# Side-chain swaps in a nanobody against an HPr protein

## The starting design

The target was an HPr family phosphocarrier protein from Eubacteriales, and the binder was a nanobody.

Target sequence: MVTRRIRLETINDVKSFNTKAIHCPYELDLVSGRYKIDGKSIMGIFSLDLSQPIELHLYCEENDPVVKEFDEFAV

Starting nanobody: QVQLQESGGGLVQAGGSLRLSCAASGSTDNIRAMGWYRQAPGKQRELVAVINSRRRLYADSVKGRFTISRDNAKNTVYLQMDSLRPEDTAVYYCNAFEQSSPTDLYWGQGTQVTVSS

The predicted pose of the binder on its target:
Amino acid sequence: MVTRRIRLETINDVKSFNTKAIHCPYELDLVSGRYKIDGKSIMGIFSLDLSQPIELHLYCEENDPVVKEFDEFAV
Amino acid sequence: QVQLQESGGGLVQAGGSLRLSCAASGSTDNIRAMGWYRQAPGKQRELVAVINSRRRLYADSVKGRFTISRDNAKNTVYLQMDSLRPEDTAVYYCNAFEQSSPTDLYWGQGTQVTVSS
Repeated sequence: MVTRRIRLETINDVKSFNTKAIHCPYELDLVSGRYKIDGKSIMGIFSLDLSQPIELHLYCEENDPVVKEFDEFAV
Repeated sequence: QVQLQESGGGLVQAGGSLRLSCAASGSTDNIRAMGWYRQAPGKQRELVAVINSRRRLYADSVKGRFTISRDNAKNTVYLQMDSLRPEDTAVYYCNAFEQSSPTDLYWGQGTQVTVSS
């Protein structure tokens, strides 16, 4: 499992992230405090506190090239 | 289960205003976010606005003209639509996201908004 700290500030950030997430072959979760949601669920993403960085949990190997798809959101 | 009921749609001239309401009933304690989508004829349904406990977010096409708000005592979400344009003509749908539901989204039946020039 790969973890990354990301920031999704605008509706466009959320839409861009979700588009990449739904095409990702692996499961992925977003974690904010006690809440963990399926990152492929756009309204689930909107249910989180997006005013702060959140944690991406990507269920792949550390060296998988898919990890780079999410670098644009990293903080 | 959650039921959503939209109201407030209608016919209005360009430049006018409407206020949509979405009343939530049933088991509403686990609703984490509510939103408004719209669908114009021949187009895909698009997100208009979202509200959660922390933020209100808007599509670029409506930012500055539309305001989403919530009355927690009434379990009701509103969409104040000002400076309406003919391109805002659509069926407007309310939705709600419920944490831990087998169905993570609930949809209302829609309310028609028609903006004439």

Numbering is sequential along each chain and follows no antibody scheme. All structures and binding effects here were computed, and none was tested experimentally.

The nanobody sat over a short target helix bearing Met43, Gly44, Phe46 and Ser47. Binder Tyr37, Val50, Phe97 and Leu105 surrounded Met43, while Leu47 and Leu57 lay against Ile11 and Phe46. In CDR1, Arg32 and Ala33 met Ser47, with Arg32 also reaching Tyr35. CDR2 added polar contacts: Asn52 hydrogen-bonded to the target backbone at Phe46 and Leu48, Arg54 formed a salt bridge with Asp49, and Arg55 bonded to the backbone of Glu9.

## I51R and L105D

Modeling suggested that, with I51R and L105D, the binder roughly retained its affinity. Ile51 had no steady target contact, whereas Leu105 had rested on target Met43, an unlikely partner for aspartate. The variant could not be placed reliably, so the tie said little about either swap. The starting design remained the current lead.

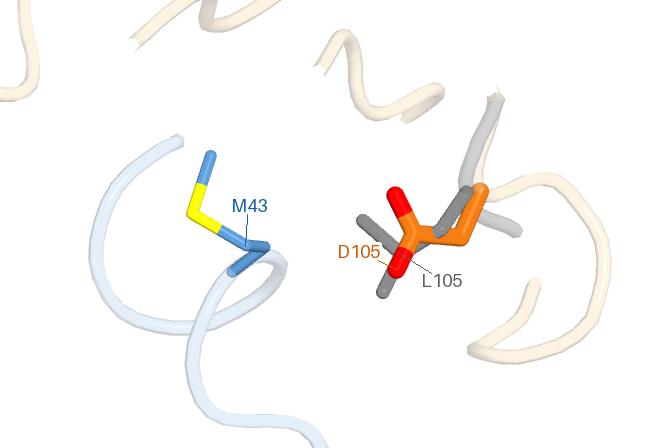
L105D near target Met43, with the variant laid onto the earlier pose (old side chain gray, new one orange, target residues blue). Throughout, dashed lines are the polar contacts of just the one model drawn; the text goes by what most predictions agree on, which may be fewer bonds.

## R32K, G35L and D104E

Introduced into the current lead, R32K, G35L and D104E produced a predicted loss in binding. Arg32 had touched target Tyr35 and bonded to the Ser47 backbone, Gly35 had grazed Met43, and Asp104 had no steady partner. Lysine lacks arginine's flat, hydrogen-bonding tip, and leucine needs far more room than glycine. Either might have mattered, but no dependable pose emerged.

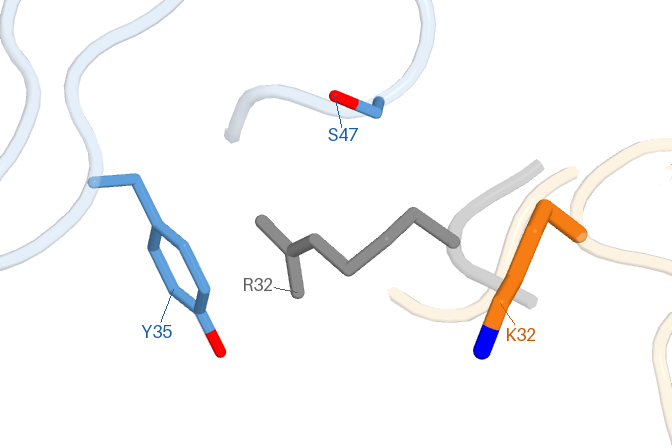
R32K with target Tyr35 and Ser47.

## R32Y and A59V

Honestly, the R32Y and A59V variant looked like a step backward in the predictions. Tyrosine may have been unable to reproduce the bond from Arg32 to target Ser47, while valine added bulk where Ala59 had only brushed Ile11. The new pose was too uncertain to test either idea.

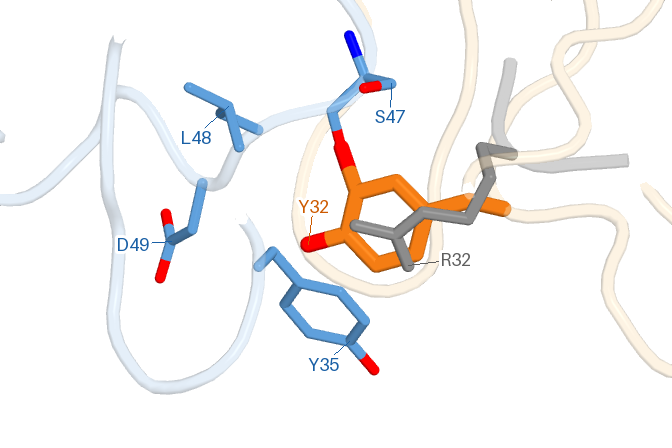
R32Y with target Tyr35, Ser47, Leu48 and Asp49.

## R32K, V50T and R54D

For the R32K, V50T and R54D variant, predicted binding was worse. Besides changing Arg32, it put a hydroxyl where Val50 had met target Met43 and Phe46, and replaced the salt-bridge partner of Asp49 with a like charge. All were plausible costs, though the variant had no reliable placement.

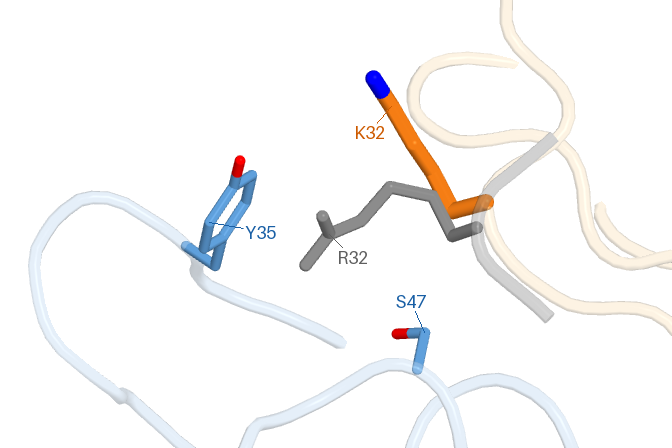
R32K beside target Tyr35 and Ser47.

## R55M and T103S

Modeling suggested that, with R55M and T103S, the binder gained a great deal of affinity. Arg55 had contacted target Glu9 and Ser51; Met55 instead settled against Thr10, Ile11 and Phe46, a largely nonpolar patch that probably suited its flexible, uncharged chain. Ser103 lightly touched Lys36 and Ile37, where threonine had made no steady contact.

The pose also shifted. Binder Ala33 and Asn52 gained packing on Phe46, and Leu57 reached Lys15, while Arg32 lost its Tyr35 contact and Ser47 hydrogen bond, and Ala33 left Ser47. The two swaps shared the credit, and this variant became the current lead.

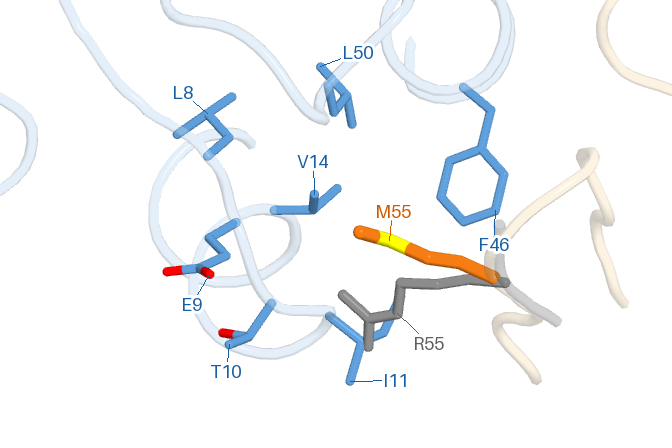
R55M among target Leu8, Glu9, Thr10, Ile11, Val14, Phe46 and Leu50, with the old binder laid onto the new pose.

## I51R

Introduced alone into the current lead, I51R produced no net change in predicted binding. Isoleucine and arginine both only skimmed target Phe46, which suggested that this side chain contributed little to the interface. New contacts from binder Ala33 to Ser47 and Leu57 to Ile42 brought no evident benefit, and the swap was not kept.

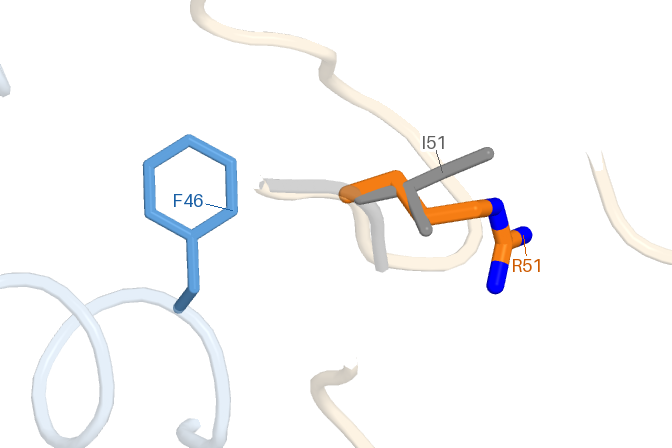
I51R near target Phe46.

## A33E, L57W and F97I

The A33E, L57W and F97I variant looked like a large step backward in the modeling. Ala33 and Leu57 had both lain against target Phe46, with Leu57 also touching Ile11 and Lys15, and Phe97 had spanned Ile37, Met43, Gly44 and Ser47. A charge, a bulky ring and a shorter side chain could each have spoiled this fit, but no trustworthy pose showed which did.

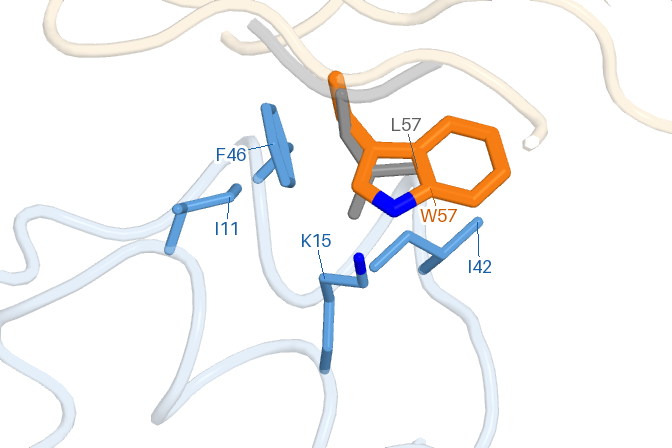
L57W with target Ile11, Lys15, Ile42 and Phe46, the variant laid onto the earlier pose.

## V50H, I51V and F97L

For the V50H, I51V and F97L variant, predicted binding was much worse, and its pose was unresolved. Histidine brought a polar ring to Val50's place against target Met43 and Phe46, while position 51 had been peripheral. Leucine removed the flat face of Phe97, which probably suited the helix at Gly44, where no side chain stands in the way.

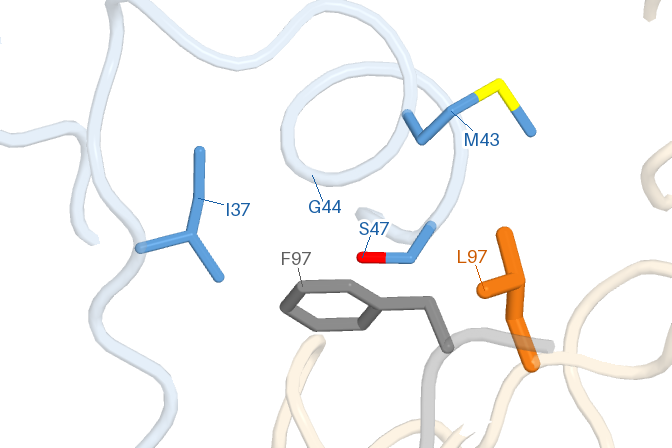
F97L with target Ile37, Met43, Gly44 and Ser47.

## Q99L

Modeling suggested that, upon Q99L, the binder gained affinity. Gln99 had touched target Tyr35 and hydrogen-bonded to the Ser47 backbone. Leucine gave up that bond but fitted against Tyr35, Ser47 and Leu48 together. Burying nonpolar surface apparently repaid more than an amide that could bond to water anyway. This single swap was carried into the current lead.

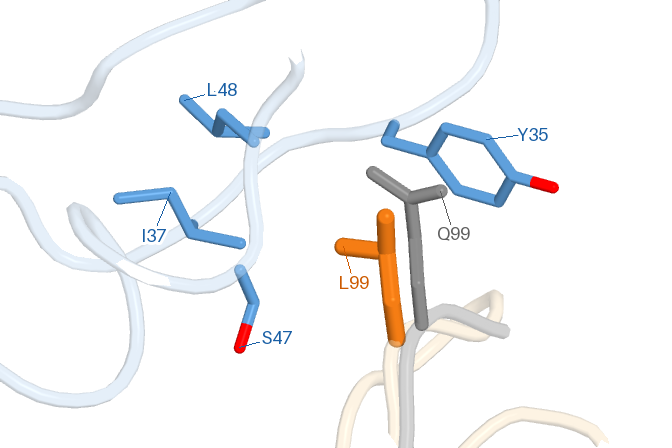
Q99L with target Tyr35, Ile37, Ser47 and Leu48.

## I51L, M55T and L99F

Introduced into the current lead, I51L, M55T and L99F produced a large predicted loss. Thr55, apparently too short for methionine's patch, only grazed target Ser51. Phe99 kept Tyr35 and reached Ile37 but left Ser47 and Leu48. Binder Leu51 and Ala33 both lost touch with Phe46. Regained contacts from Arg32 to Tyr35 and Asn52 to the Leu48 backbone did not compensate.

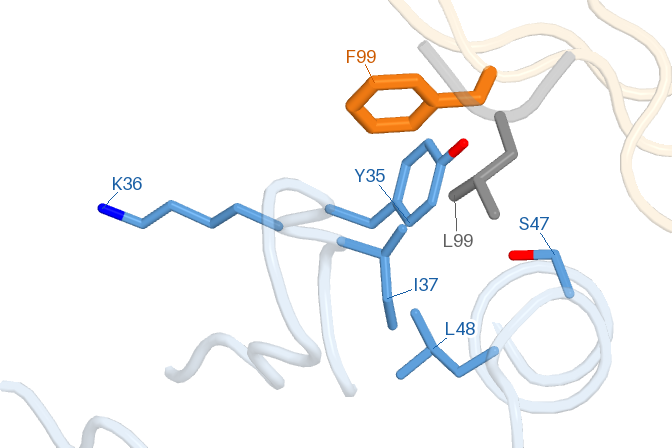
L99F with target Tyr35, Lys36, Ile37, Ser47 and Leu48.

## A33P

The A33P variant looked like a wash in the predictions. Proline preserved alanine's contacts with target Phe46 and Ser47 and added Met43. The site evidently had room for a compact nonpolar ring, but the extra contact brought no clear gain, so Ala33 stayed.

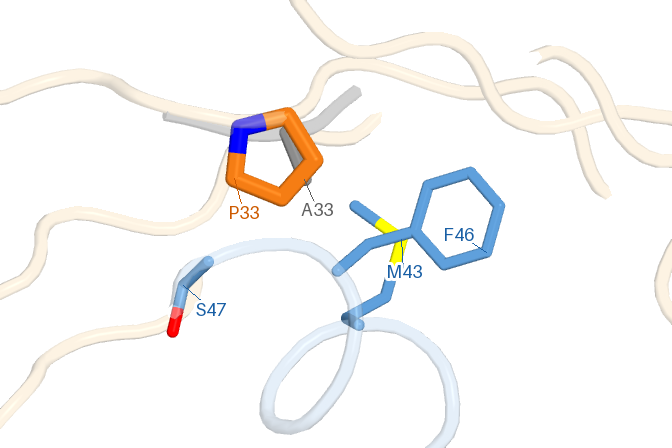
A33P with target Met43, Phe46 and Ser47.

## V50S, R54F and S101Y

For the V50S, R54F and S101Y variant, predicted binding was far worse. Ser50 kept target Phe46 but lost Met43. Neither new ring found a steady partner, whereas Arg54 had brushed Ser51, and Ser101 had brushed Arg34 and Tyr35. Binder Leu57 traded Ile11 for Ile42, Met55 reached Leu50, and the Tyr58 backbone bonded to Lys15. Thinner packing at position 50 was one plausible cause.

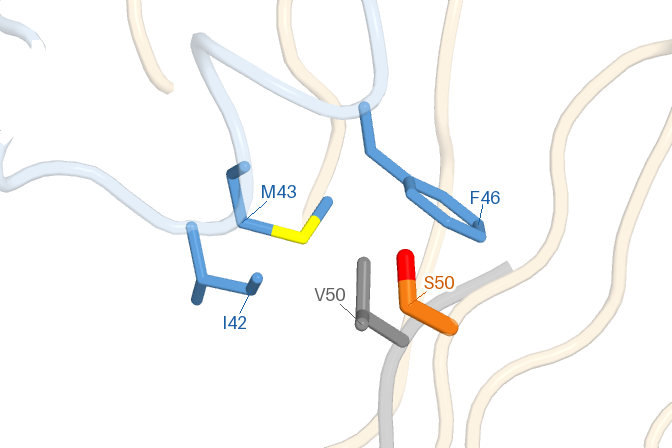
V50S with target Ile42, Met43 and Phe46.

## M34T, R56T and L105Q

Modeling suggested that, with M34T, R56T and L105Q, the binder gained affinity. Like their predecessors, Thr34 only skimmed target Met43, and Thr56 only skimmed Ile11 and Phe46. Gln105 touched Met43 less than leucine had. Elsewhere, binder Ser101 gained a hydrogen bond to the Arg34 backbone. The swapped residues' own contacts did not explain the gain, which may have been indirect. All three entered the current lead.

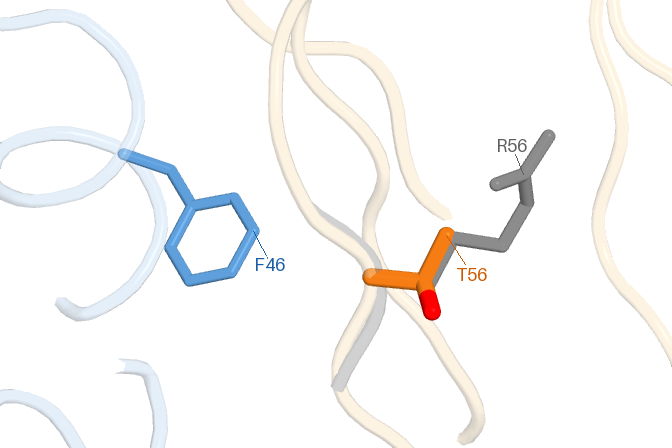
R56T near target Phe46.

## L99F, S100R and S103K

Introduced into the current lead, L99F, S100R and S103K produced a steep drop in predicted binding. Phe99 kept all of leucine's partners and added target Ile37. However, Arg100, replacing a serine that had grazed Tyr35, put a positive charge near Arg34. Lys103 lost the light contacts with Lys36 and Ile37, and the Ser101 hydrogen bond disappeared. Repulsion from this basic edge of the target was a reasonable suspect.

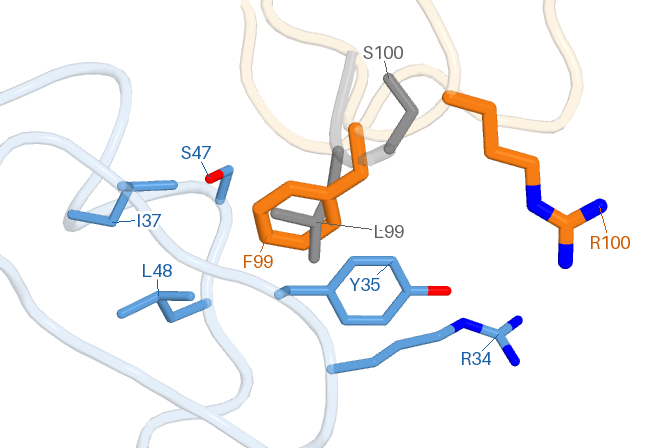
L99F and S100R with target Arg34, Tyr35, Ile37, Ser47 and Leu48.

## V50I, R54I and N95M

Honestly, the V50I, R54I and N95M variant looked like a major setback in the modeling. Ile50 added target Ile42 to valine's contacts, Met95 met Met43 as asparagine had, and Ile54 lost arginine's slight contact with Leu50 and Ser51. Binder Leu47 came away from Ile42, and Ser101 lost its hydrogen bond. Two larger side chains around Met43 may have crowded the interface.

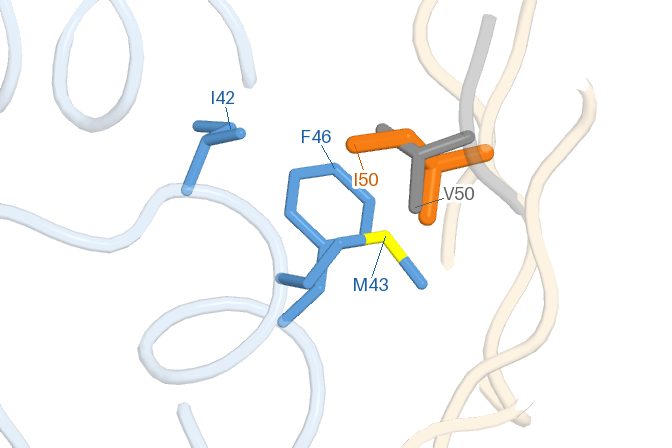
V50I with target Ile42, Met43 and Phe46.

## S103T

For the S103T variant, which restored the original residue, predicted binding was worse. Threonine lost serine's faint contacts with target Lys36 and Ile37, and binder Ser101 lost its bond to Arg34. The added methyl group may have altered how CDR3 lay. This suggested that T103S had been useful earlier, although the background had since changed. Ser103 stayed.

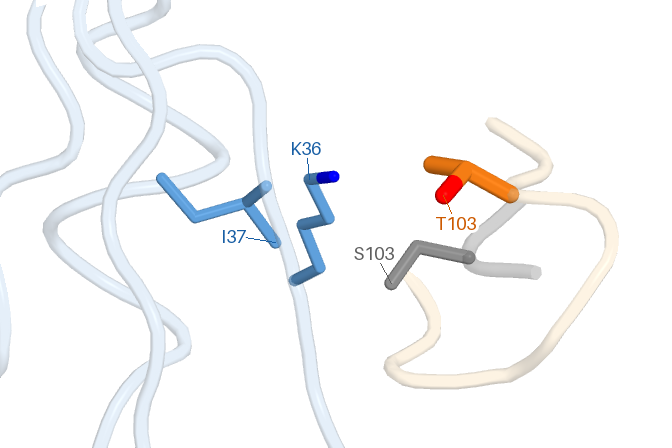
S103T near target Lys36 and Ile37.

## N95G

Modeling suggested that, upon N95G, the binder lost affinity. Asn95 had rested against target Met43, which glycine hardly reached. Removing the side chain probably left a gap and loosened the base of CDR3. A new salt bridge from binder Asp60 to Lys15 did not make up for it, and Asn95 was retained.

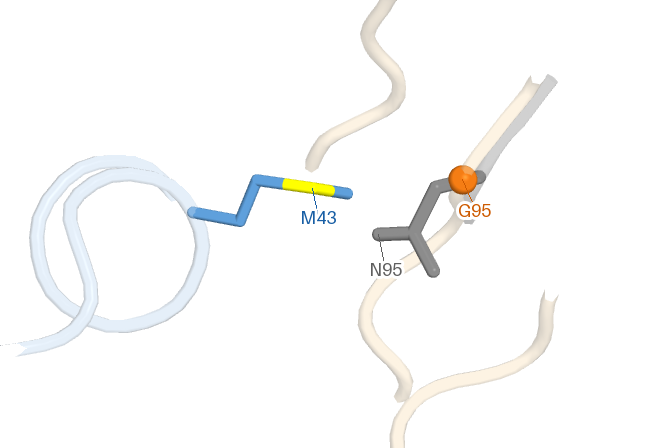
N95G near target Met43.

## The final design

The best design overall carried M34T, R55M, R56T, Q99L, T103S and L105Q. It was predicted to bind far better than the start, with a confidently modeled interface.

Final nanobody: QVQLQESGGGLVQAGGSLRLSCAASGSTDNIRATGWYRQAPGKQRELVAVINSRMTLYADSVKGRFTISRDNAKNTVYLQMDSLRPEDTAVYYCNAFELSSPSDQYWGQGTQVTVSS

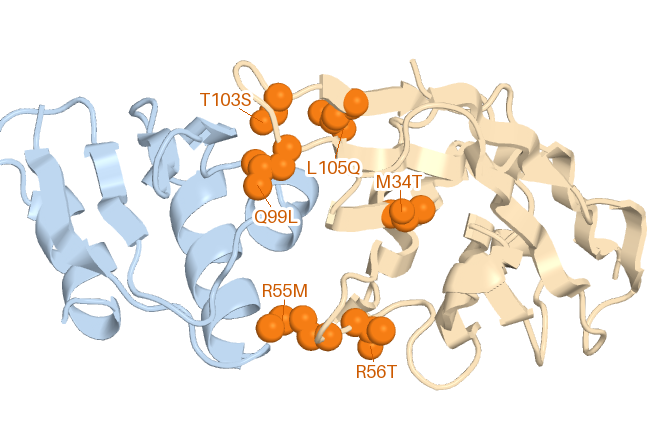
The final complex, with the target pale blue, the binder pale orange and side chains that differ from the start as orange spheres.

## What this target wants from a binder

The predictions favored close, mostly nonpolar packing around target Met43, Phe46 and Ser47. Binder Tyr37, Val50, Asn95 and Phe97 enclosed Met43, while Ala33, Val50, Asn52, Met55 and Leu57 gathered around Phe46, with Met55 and Leu57 extending to Ile11. The preferred side chains were small and nonpolar at 33, valine-sized at 50, flexible and hydrophobic at 55, aliphatic at 57 and aromatic at 97, although much of that evidence came from combined swaps.

Single swaps supported leucine over glutamine at 99, against target Tyr35 and Leu48, serine over threonine at 103, and asparagine over glycine at 95. The hydrogen bonds in the final model ran to the target backbone, from Asn52 to Phe46 and from Ser101 to Arg34.

The predictions argued against added positive charge near target Arg34 and Lys36, polar replacements for Val50, and either crowding or hollowing out the space around Met43. Extra contacts were no guarantee of better predicted binding, especially when they displaced existing ones.